Changing a nanobody against a TrmB domain protein

The target was a Chloroflexota protein containing the N-terminal domain of the transcription regulator TrmB. Its binding site spanned a helix, neighbouring strands and loops.

The target sequence, possibly one domain of the protein, was: MFGSKQGKQQRLDQYEALLAETPLTAAELAYRLGVPRSTVIRDLPLLEERGLLLSEDEEGRLHMFRRWW

The starting nanobody was: EVQLVESGGGVVQPGGSLRLSCAASGFTFSLIWMSWVRQAPGKGPEWVSYINAGGGRTRYADSVKGRFTISRDNSKNTLYLQMNSLRPEDTALYYCAKPDPRTGRFSIDLSSQGTLVTVSS

Predicted structure:
Amino acid sequence: MFGSKQGKQQRLDQYEALLAETPLTAAELAYRLGVPRSTVIRDLPLLEERGLLLSEDEEGRLHMFRRWW
Amino acid sequence: EVQLVESGGGVVQPGGSLRLSCAASGFTFSLIWMSWVRQAPGKGPEWVSYINAGGGRTRYADSVKGRFTISRDNSKNTLYLQMNSLRPEDTALYYCAKPDPRTGRFSIDLSSQGTLVTVSS
């Protein structure tokens, strides 16, 4: 998969864009990006560096919020 | 099914220490920021502490800064609160909380039992 610094930032851009449109599961994000789910799980916490926080609903969909502090 | 199970409470003397644990299941714990909230007898819920998903960023209520330390072990799906220099006013039922998917703010599952901390002479 994408192991480069540039590839990771491109994936983070995609997660941010997709989650801004609608809540999605980690599996759905993996499918949309064409990467393993494990890659998504490792990547998503890095959105915190962009001031973005996640919550998870009962269906496993991830909801994205901008850090309020 | 989301479950948060708190443990580690007890009766201690002022100045004592306790370590609380919260076992999480039913959601992807490693992706989600967490909080501790407490409720003293006759009072409303009070936010205690926050930790981000990765564990590297924490915040504390002024009343507990320097005495309490929040931490997490994502490999064990467990949240912790180390409480040192306990005071009678720390007596409360303690809950761990995950963010509400509608608001992105913490919420308490009132069906949870919490874990009781009693600080008395």

All the structures and binding effects here were computed, and none was measured. Numbering runs sequentially along each chain, without an antibody scheme.

At the outset, the binder's L31 sat against a hydrophobic patch formed by target I41, L44, P45 and L62. Binder I32, W33, K98, P99 and P101 lined the target strand from L53 to D57, while binder Y50, R59 and R105 met the target's loop tryptophans, W68 and W69. Each variant was built on the best design so far, which I'll call the parent sequence, and only improvements were carried forward.

We begin with P101->L, which was predicted to underperform the parent sequence by a wide margin. The proline, in the binder's third binding loop, had rested against target E56, D57 and H63, with a backbone hydrogen bond to H63. Leucine reached target F65 but gave up that bond and the E56 contact. The pose shifted, and binder T28 exchanged its bonds to target E56 for one to E58. Proline's rigid ring may have helped hold the binder in register.

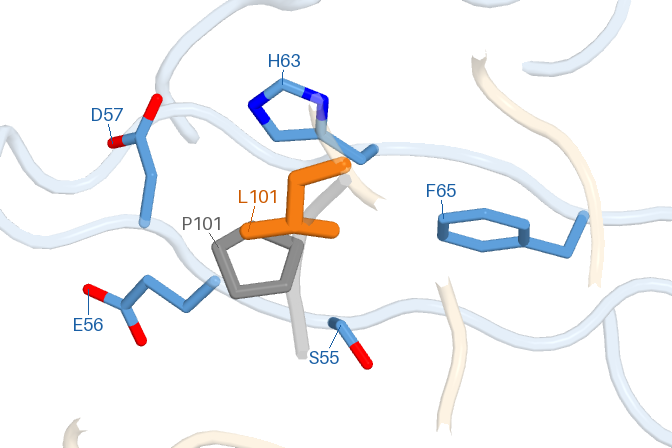
The P101->L change near target E56, D57, H63 and F65, with the old side chain gray, the new one orange and target residues blue. Only one of the repeated predictions is pictured each time, with dashes for its possible hydrogen bonds; the text follows the consensus of the predictions, so the two can differ.

So here's the deal with the K98->R variant: it was predicted to bind better. Both side chains donated a hydrogen bond to the backbone of target E56. Arginine's flat, charged head may offer better geometry for that bond, although the contacts alone didn't show why. R98 joined the parent sequence.

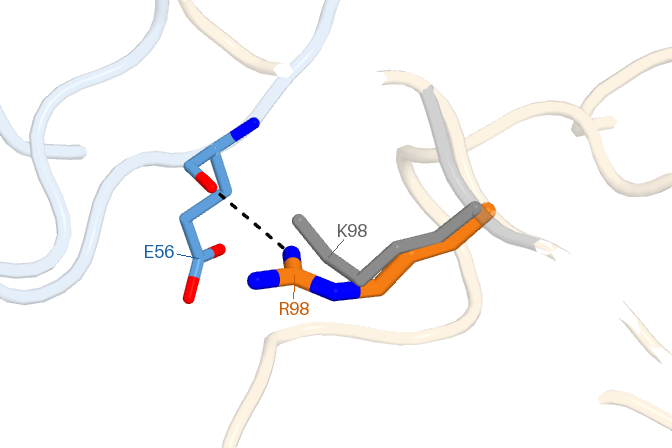
The K98->R change beside target E56.

The D100->I variant's modelled grip was far looser than before. Either residue only grazed target S55, and binder P101 even gained a backbone bond to that serine, so the contacts didn't explain the drop. Perhaps a branched, oily side chain suited this part of the loop poorly.

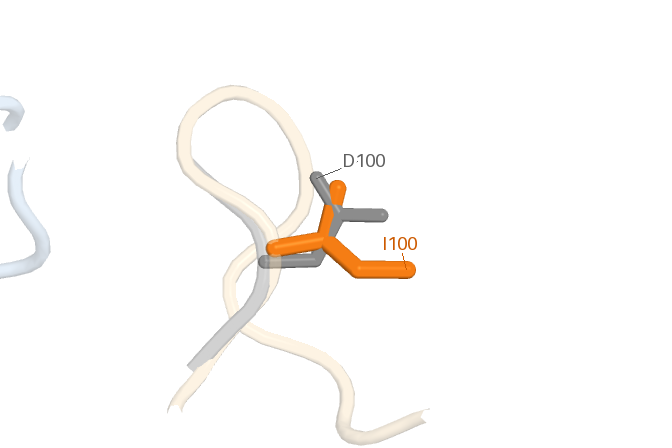
The D100->I change, with no target residue close enough to draw.

N52->Q was predicted to underperform the parent sequence. Asparagine had hydrogen-bonded to E48 on the target helix, whereas glutamine, one carbon longer, simply lay against it. Binder A53 gained a backbone bond to that glutamate, but binder Y50 lost its own bond there, and binder R105 left target W68. The shorter amide seemed the better fit.

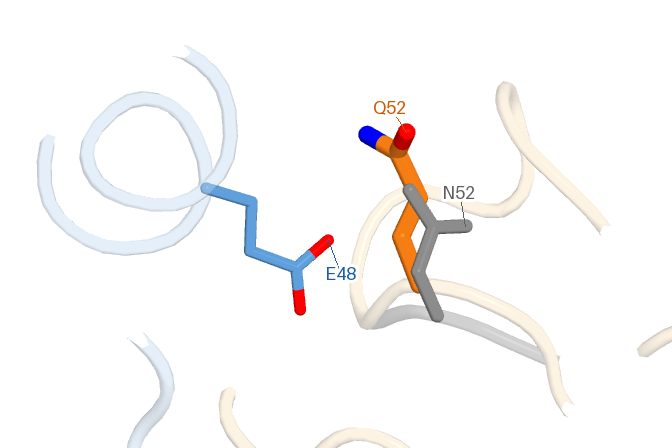
The N52->Q change beside target E48.

As for the P101->Y variant, it was expected to bind worse. Tyrosine kept contact with target D57 and H63 but, like leaucine, lost the packing on E56 and the backbone bond to H63. A larger surface apparently couldn't replace proline's shape.

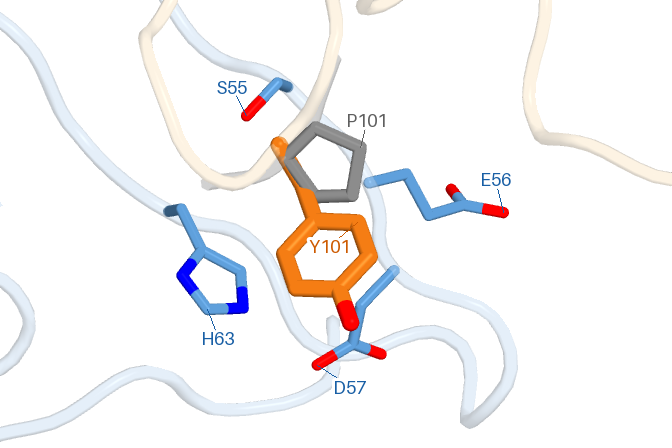
The P101->Y change near target E56, D57 and H63.

The R57->E variant's computed grip was no tighter or looser than before. Arginine had placed a positive charge near target R67, and glutamate turned that into a salt bridge. However, binder R59 now lay near the same target arginine, and binder Y50 lost its bond to target E48. Those effects may have cancelled, and the parent sequence stayed.

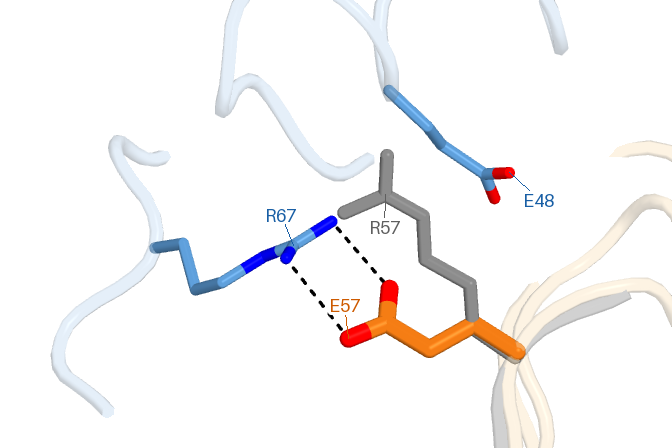
The R57->E change near target E48 and R67.

Together, A53->W and G104->V fell far below the parent sequence in the prediction. The alanine had nestled against target P45, and the glycine had brushed target F65. This variant couldn't be placed reliably on the target. Added bulk is a plausible cause, but neither change was tested alone.

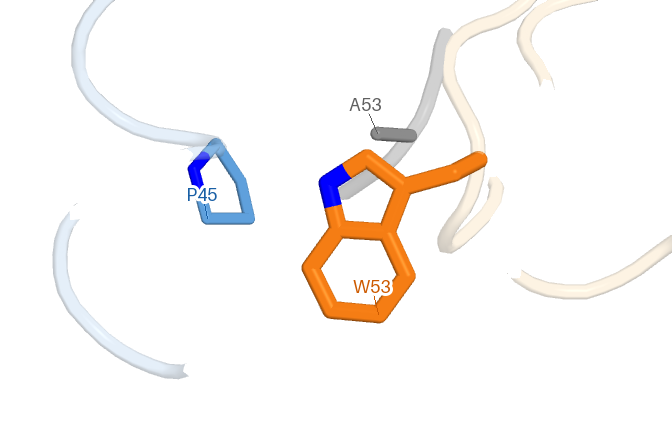
The A53->W change near target P45.

With R57->T and I108->F, the binder was predicted to bind about the same. Threonine removed the positive charge near target R67 and only skimmed E48, while binder position 108 made no lasting target contact either way. Easing the repulsion again brought no evident benefit, though the second change could have masked one.

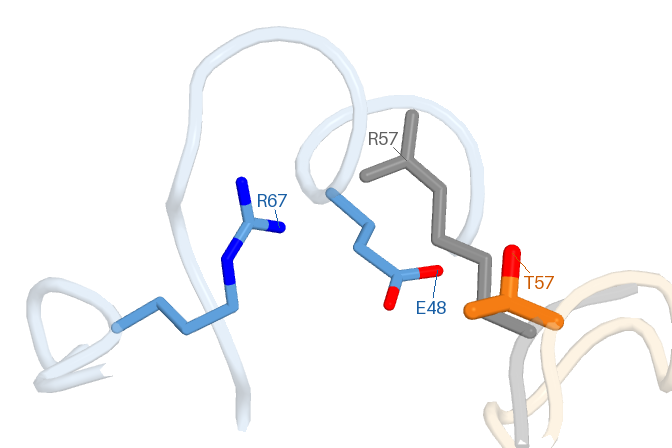
The R57->T change near target E48 and R67.

The L31->M variant's predicted grip was much looser. In the target's hydrophobic patch, methionine still reached I41, L44 and L62, but it missed P45. Both side chains are oily, so shape probably mattered: branched leucine may fill this patch better than a slender, flexible chain.

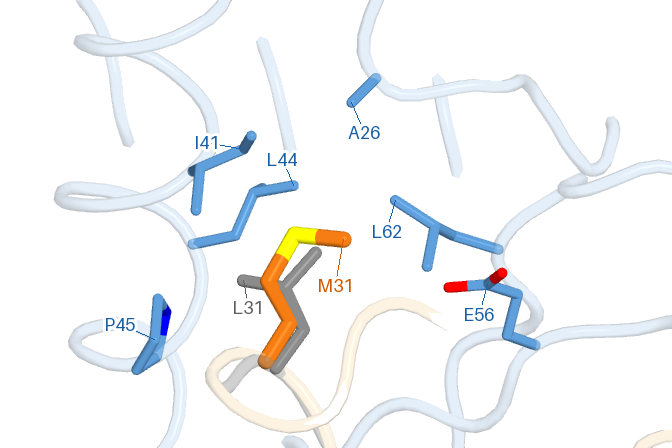
The L31->M change among target I41, L44, P45 and L62.

W33->Y was computed to outperform the parent sequence. Tryptophan had leaned on target L53, and the smaller tyrosine reached both L53 and L54. Binder P101 also gained a backbone bond to target S55, although binder Y50 lost its bond to target E48. The smaller ring may have let the binder settle more snugly along the strand. Y33 was carried forward with R98.

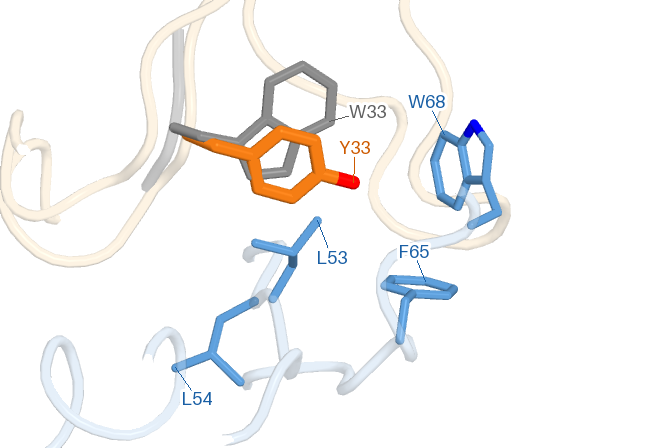
The W33->Y change near target L53, L54, F65 and W68.

Now take R98->K with T103->V: this variant was predicted to bind far worse. Lysine still bonded to the backbone of target E56, and valine, like threonine, hardly met target F65. The contacts offered no explanation. The result agreed with the earlier preference for arginine, but valine may have contributed.

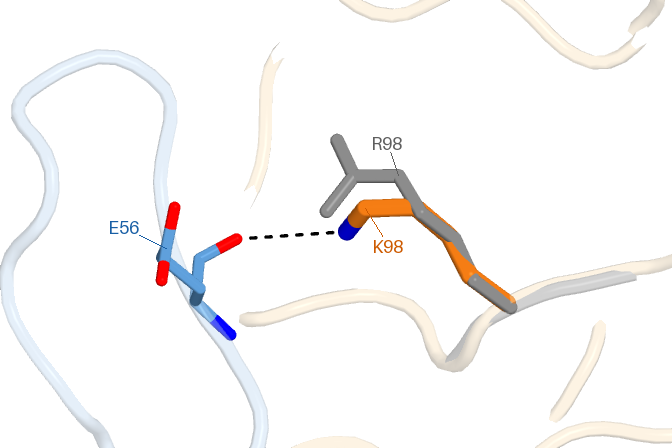
The R98->K change beside target E56.

With R57->K and D100->E, the modelled grip was tighter than before. Lysine remained near target R67 but no longer pressed against it as the parent's arginine had. Glutamate, like aspartate, scarcely touched target S55, while nearby binder R102 gained a salt bridge to target D57. That bridge may have helped, though I can't assign the gain to either change alone. Both entered the parent sequence.

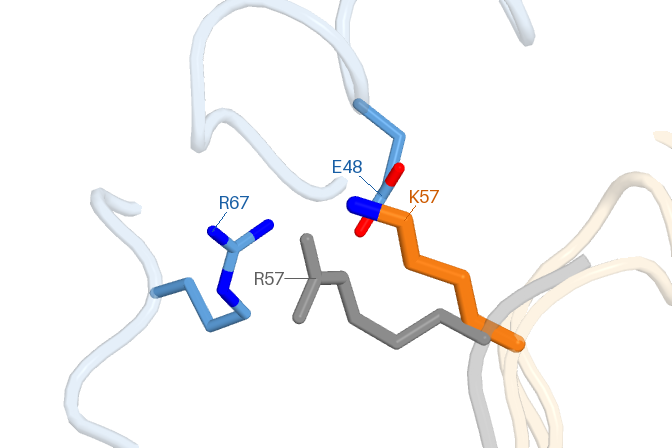
The R57->K change near target E48 and R67.

T103->G was predicted to underperform this new parent sequence. Threonine had lightly touched target F65 and W68, and glycine kept only the first of these. Binder Y33 also lost its packing on target L54. Glycine's freedom may have loosened the loop and its surroundings.

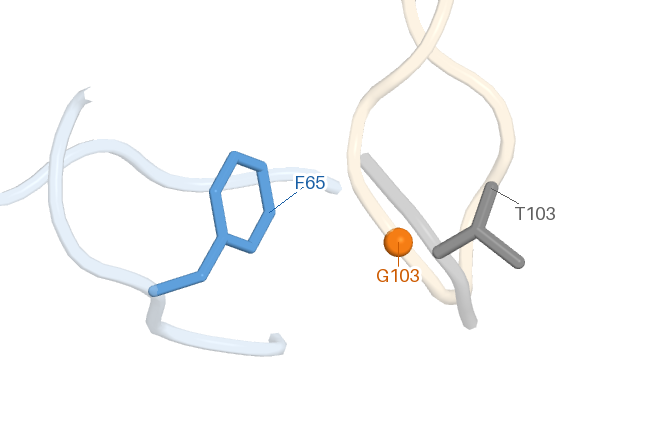
The T103->G change near target F65.

For the R105->K variant, the expectation was about the same binding. Both residues lay against target W68, suggesting that either long, positive side chain could serve beside that aromatic ring. The parent sequence kept arginine.

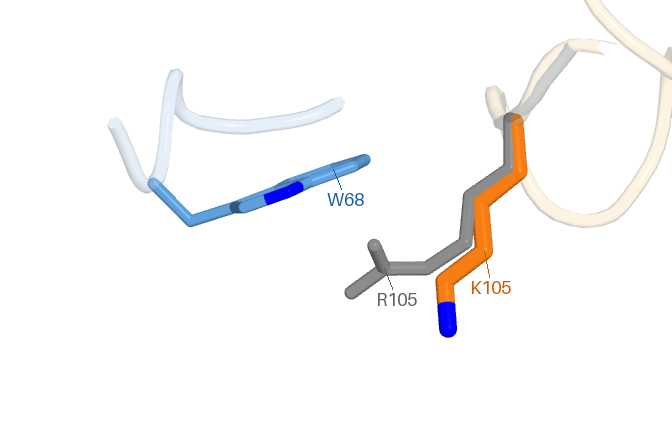
The R105->K change beside target W68.

The variant combining K57->R and P101->Y had a looser predicted grip. Position 57 stayed positive near target R67. Tyrosine met target D57 and H63, but proline's backbone bond to S55 and packing on E56 disappeared, as did binder R102's salt bridges to target D57 and E58. This echoed the earlier tyrosine result, although the two changes weren't separated here.

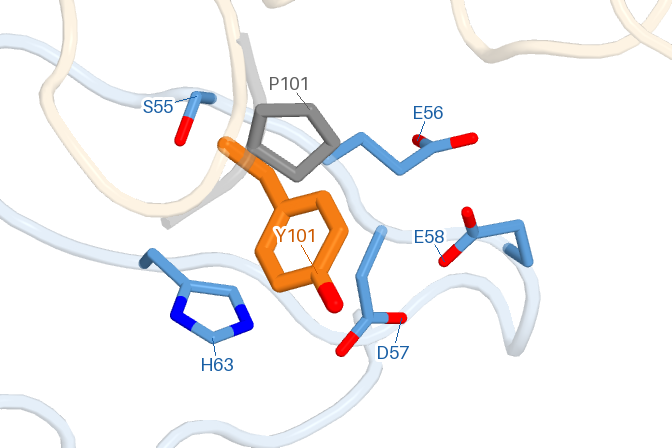
The P101->Y change near target S55, E56, D57, E58 and H63.

I32->F was computed to trail the parent sequence by a long way. Isoleucine had rested on target S55 and E56. Phenylalanine kept both and added target L54, but binder Y33 lost its hold on that same leucine. The larger ring may have gained its contact by crowding its neighbour.

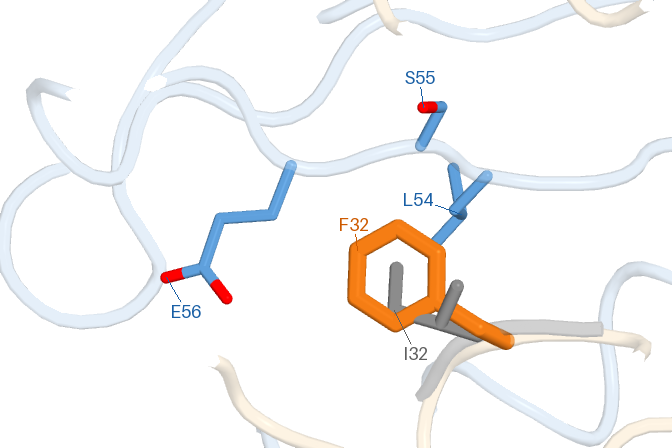
The I32->F change along target L54, S55 and E56.

Here's the deal with the P99->E variant: it was predicted to bind far worse. Proline had sat against target S55, and with glutamate no dependable binding arrangement emerged. Lost loop rigidity or a negative charge near the target's acidic stretch could be responsible, but there were no reliable contacts to judge from.

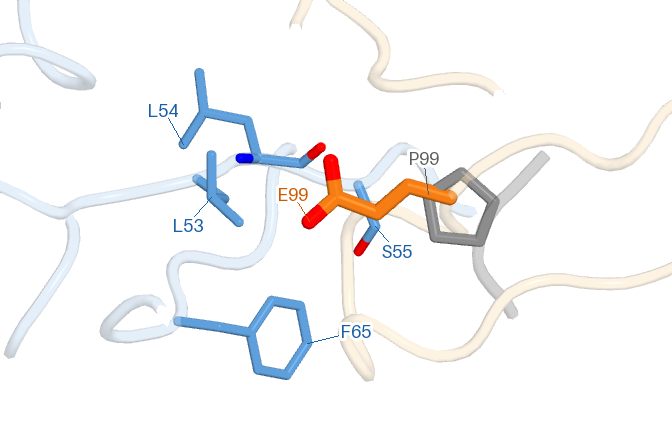
The P99->E change, laid onto the earlier design's pose, near target L53, L54, S55 and F65.

The Y33->W variant's computed grip was looser than before. Tryptophan kept contact with target L53 and W69, and traded packing on L54 for a hydrogen bond to its backbone. Binder R105 also came away from target W68. The new bond apparently didn't repay the lost packing, and tyrosine had now been preferred in both directions.

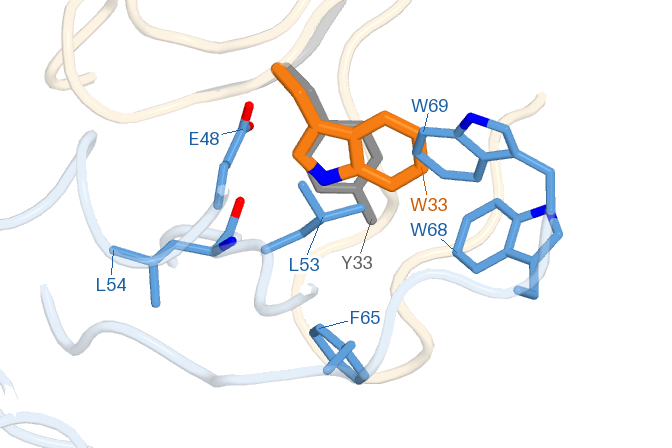
The Y33->W change near target L53, L54, W68 and W69.

Y33->W paired with R98->K was predicted to underperform the parent sequence severely. Tryptophan lost the packing on target L54, and lysine only brushed target E56, with no backbone bond. Since tryptophan alone had cost less in the same parent, the lysine probably added to the damage.

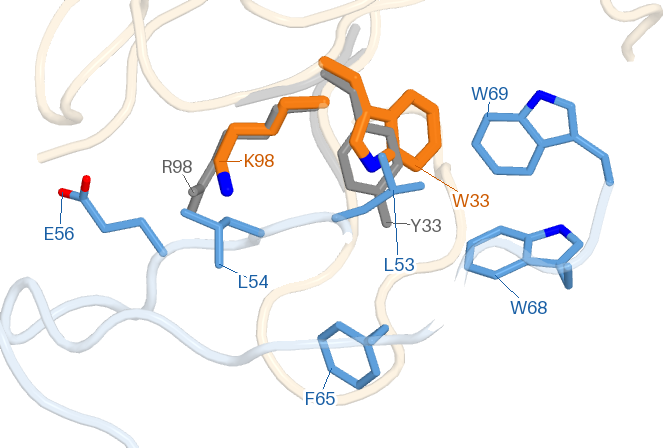
The Y33->W and R98->K changes near target L53, L54, E56 and W69.

The best design overall carried W33->Y, R57->K, K98->R and D100->E. It was predicted to bind far better than the starting nanobody, with a confidently modelled interface.

Its sequence was: EVQLVESGGGVVQPGGSLRLSCAASGFTFSLIYMSWVRQAPGKGPEWVSYINAGGGKTRYADSVKGRFTISRDNSKNTLYLQMNSLRPEDTALYYCARPEPRTGRFSIDLSSQGTLVTVSS

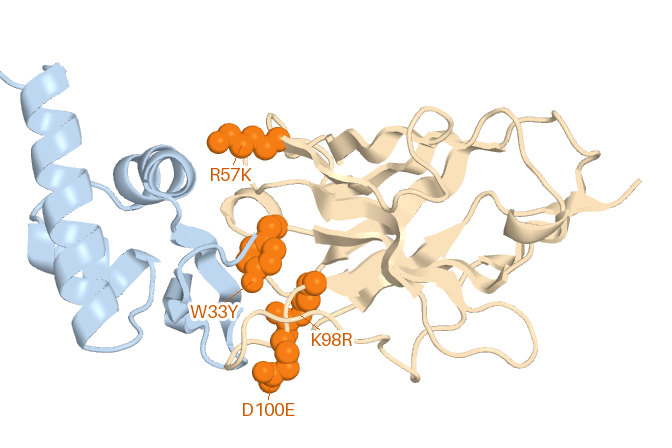
The whole final complex, with the target pale blue, the binder pale orange and side chains that differ from the start as orange spheres.

So what did this target want from a binder? The predictions favored a close fit to its hydrophobic patch and adjoining strand: leucine at binder position 31 on the patch, isoleucine at 32 over target S55 and E56, and tyrosine at 33 against target L53, L54 and W69. In the binder's third loop, they favored arginine at 98 bonding to the target backbone, and prolines at 99 and 101. The best model also had binder T28 bonding to target E56 and binder R102 pairing with target D57 and E58, though neither position was varied.

Elsewhere on the binder, the predictions favored asparagine at 52, threonine at 103, and glutamate at 100 together with lysine at 57, while 105 accepted arginine or lysine. They argued against replacing the prolines, putting methionine at 31 or isoleucine at 100, enlarging 32 or 33, or adding bulk at 53 and 104 together. An extra salt bridge or hydrogen bond didn't by itself improve predicted binding, so each one had to be weighed against what the neighbouring residues gave up.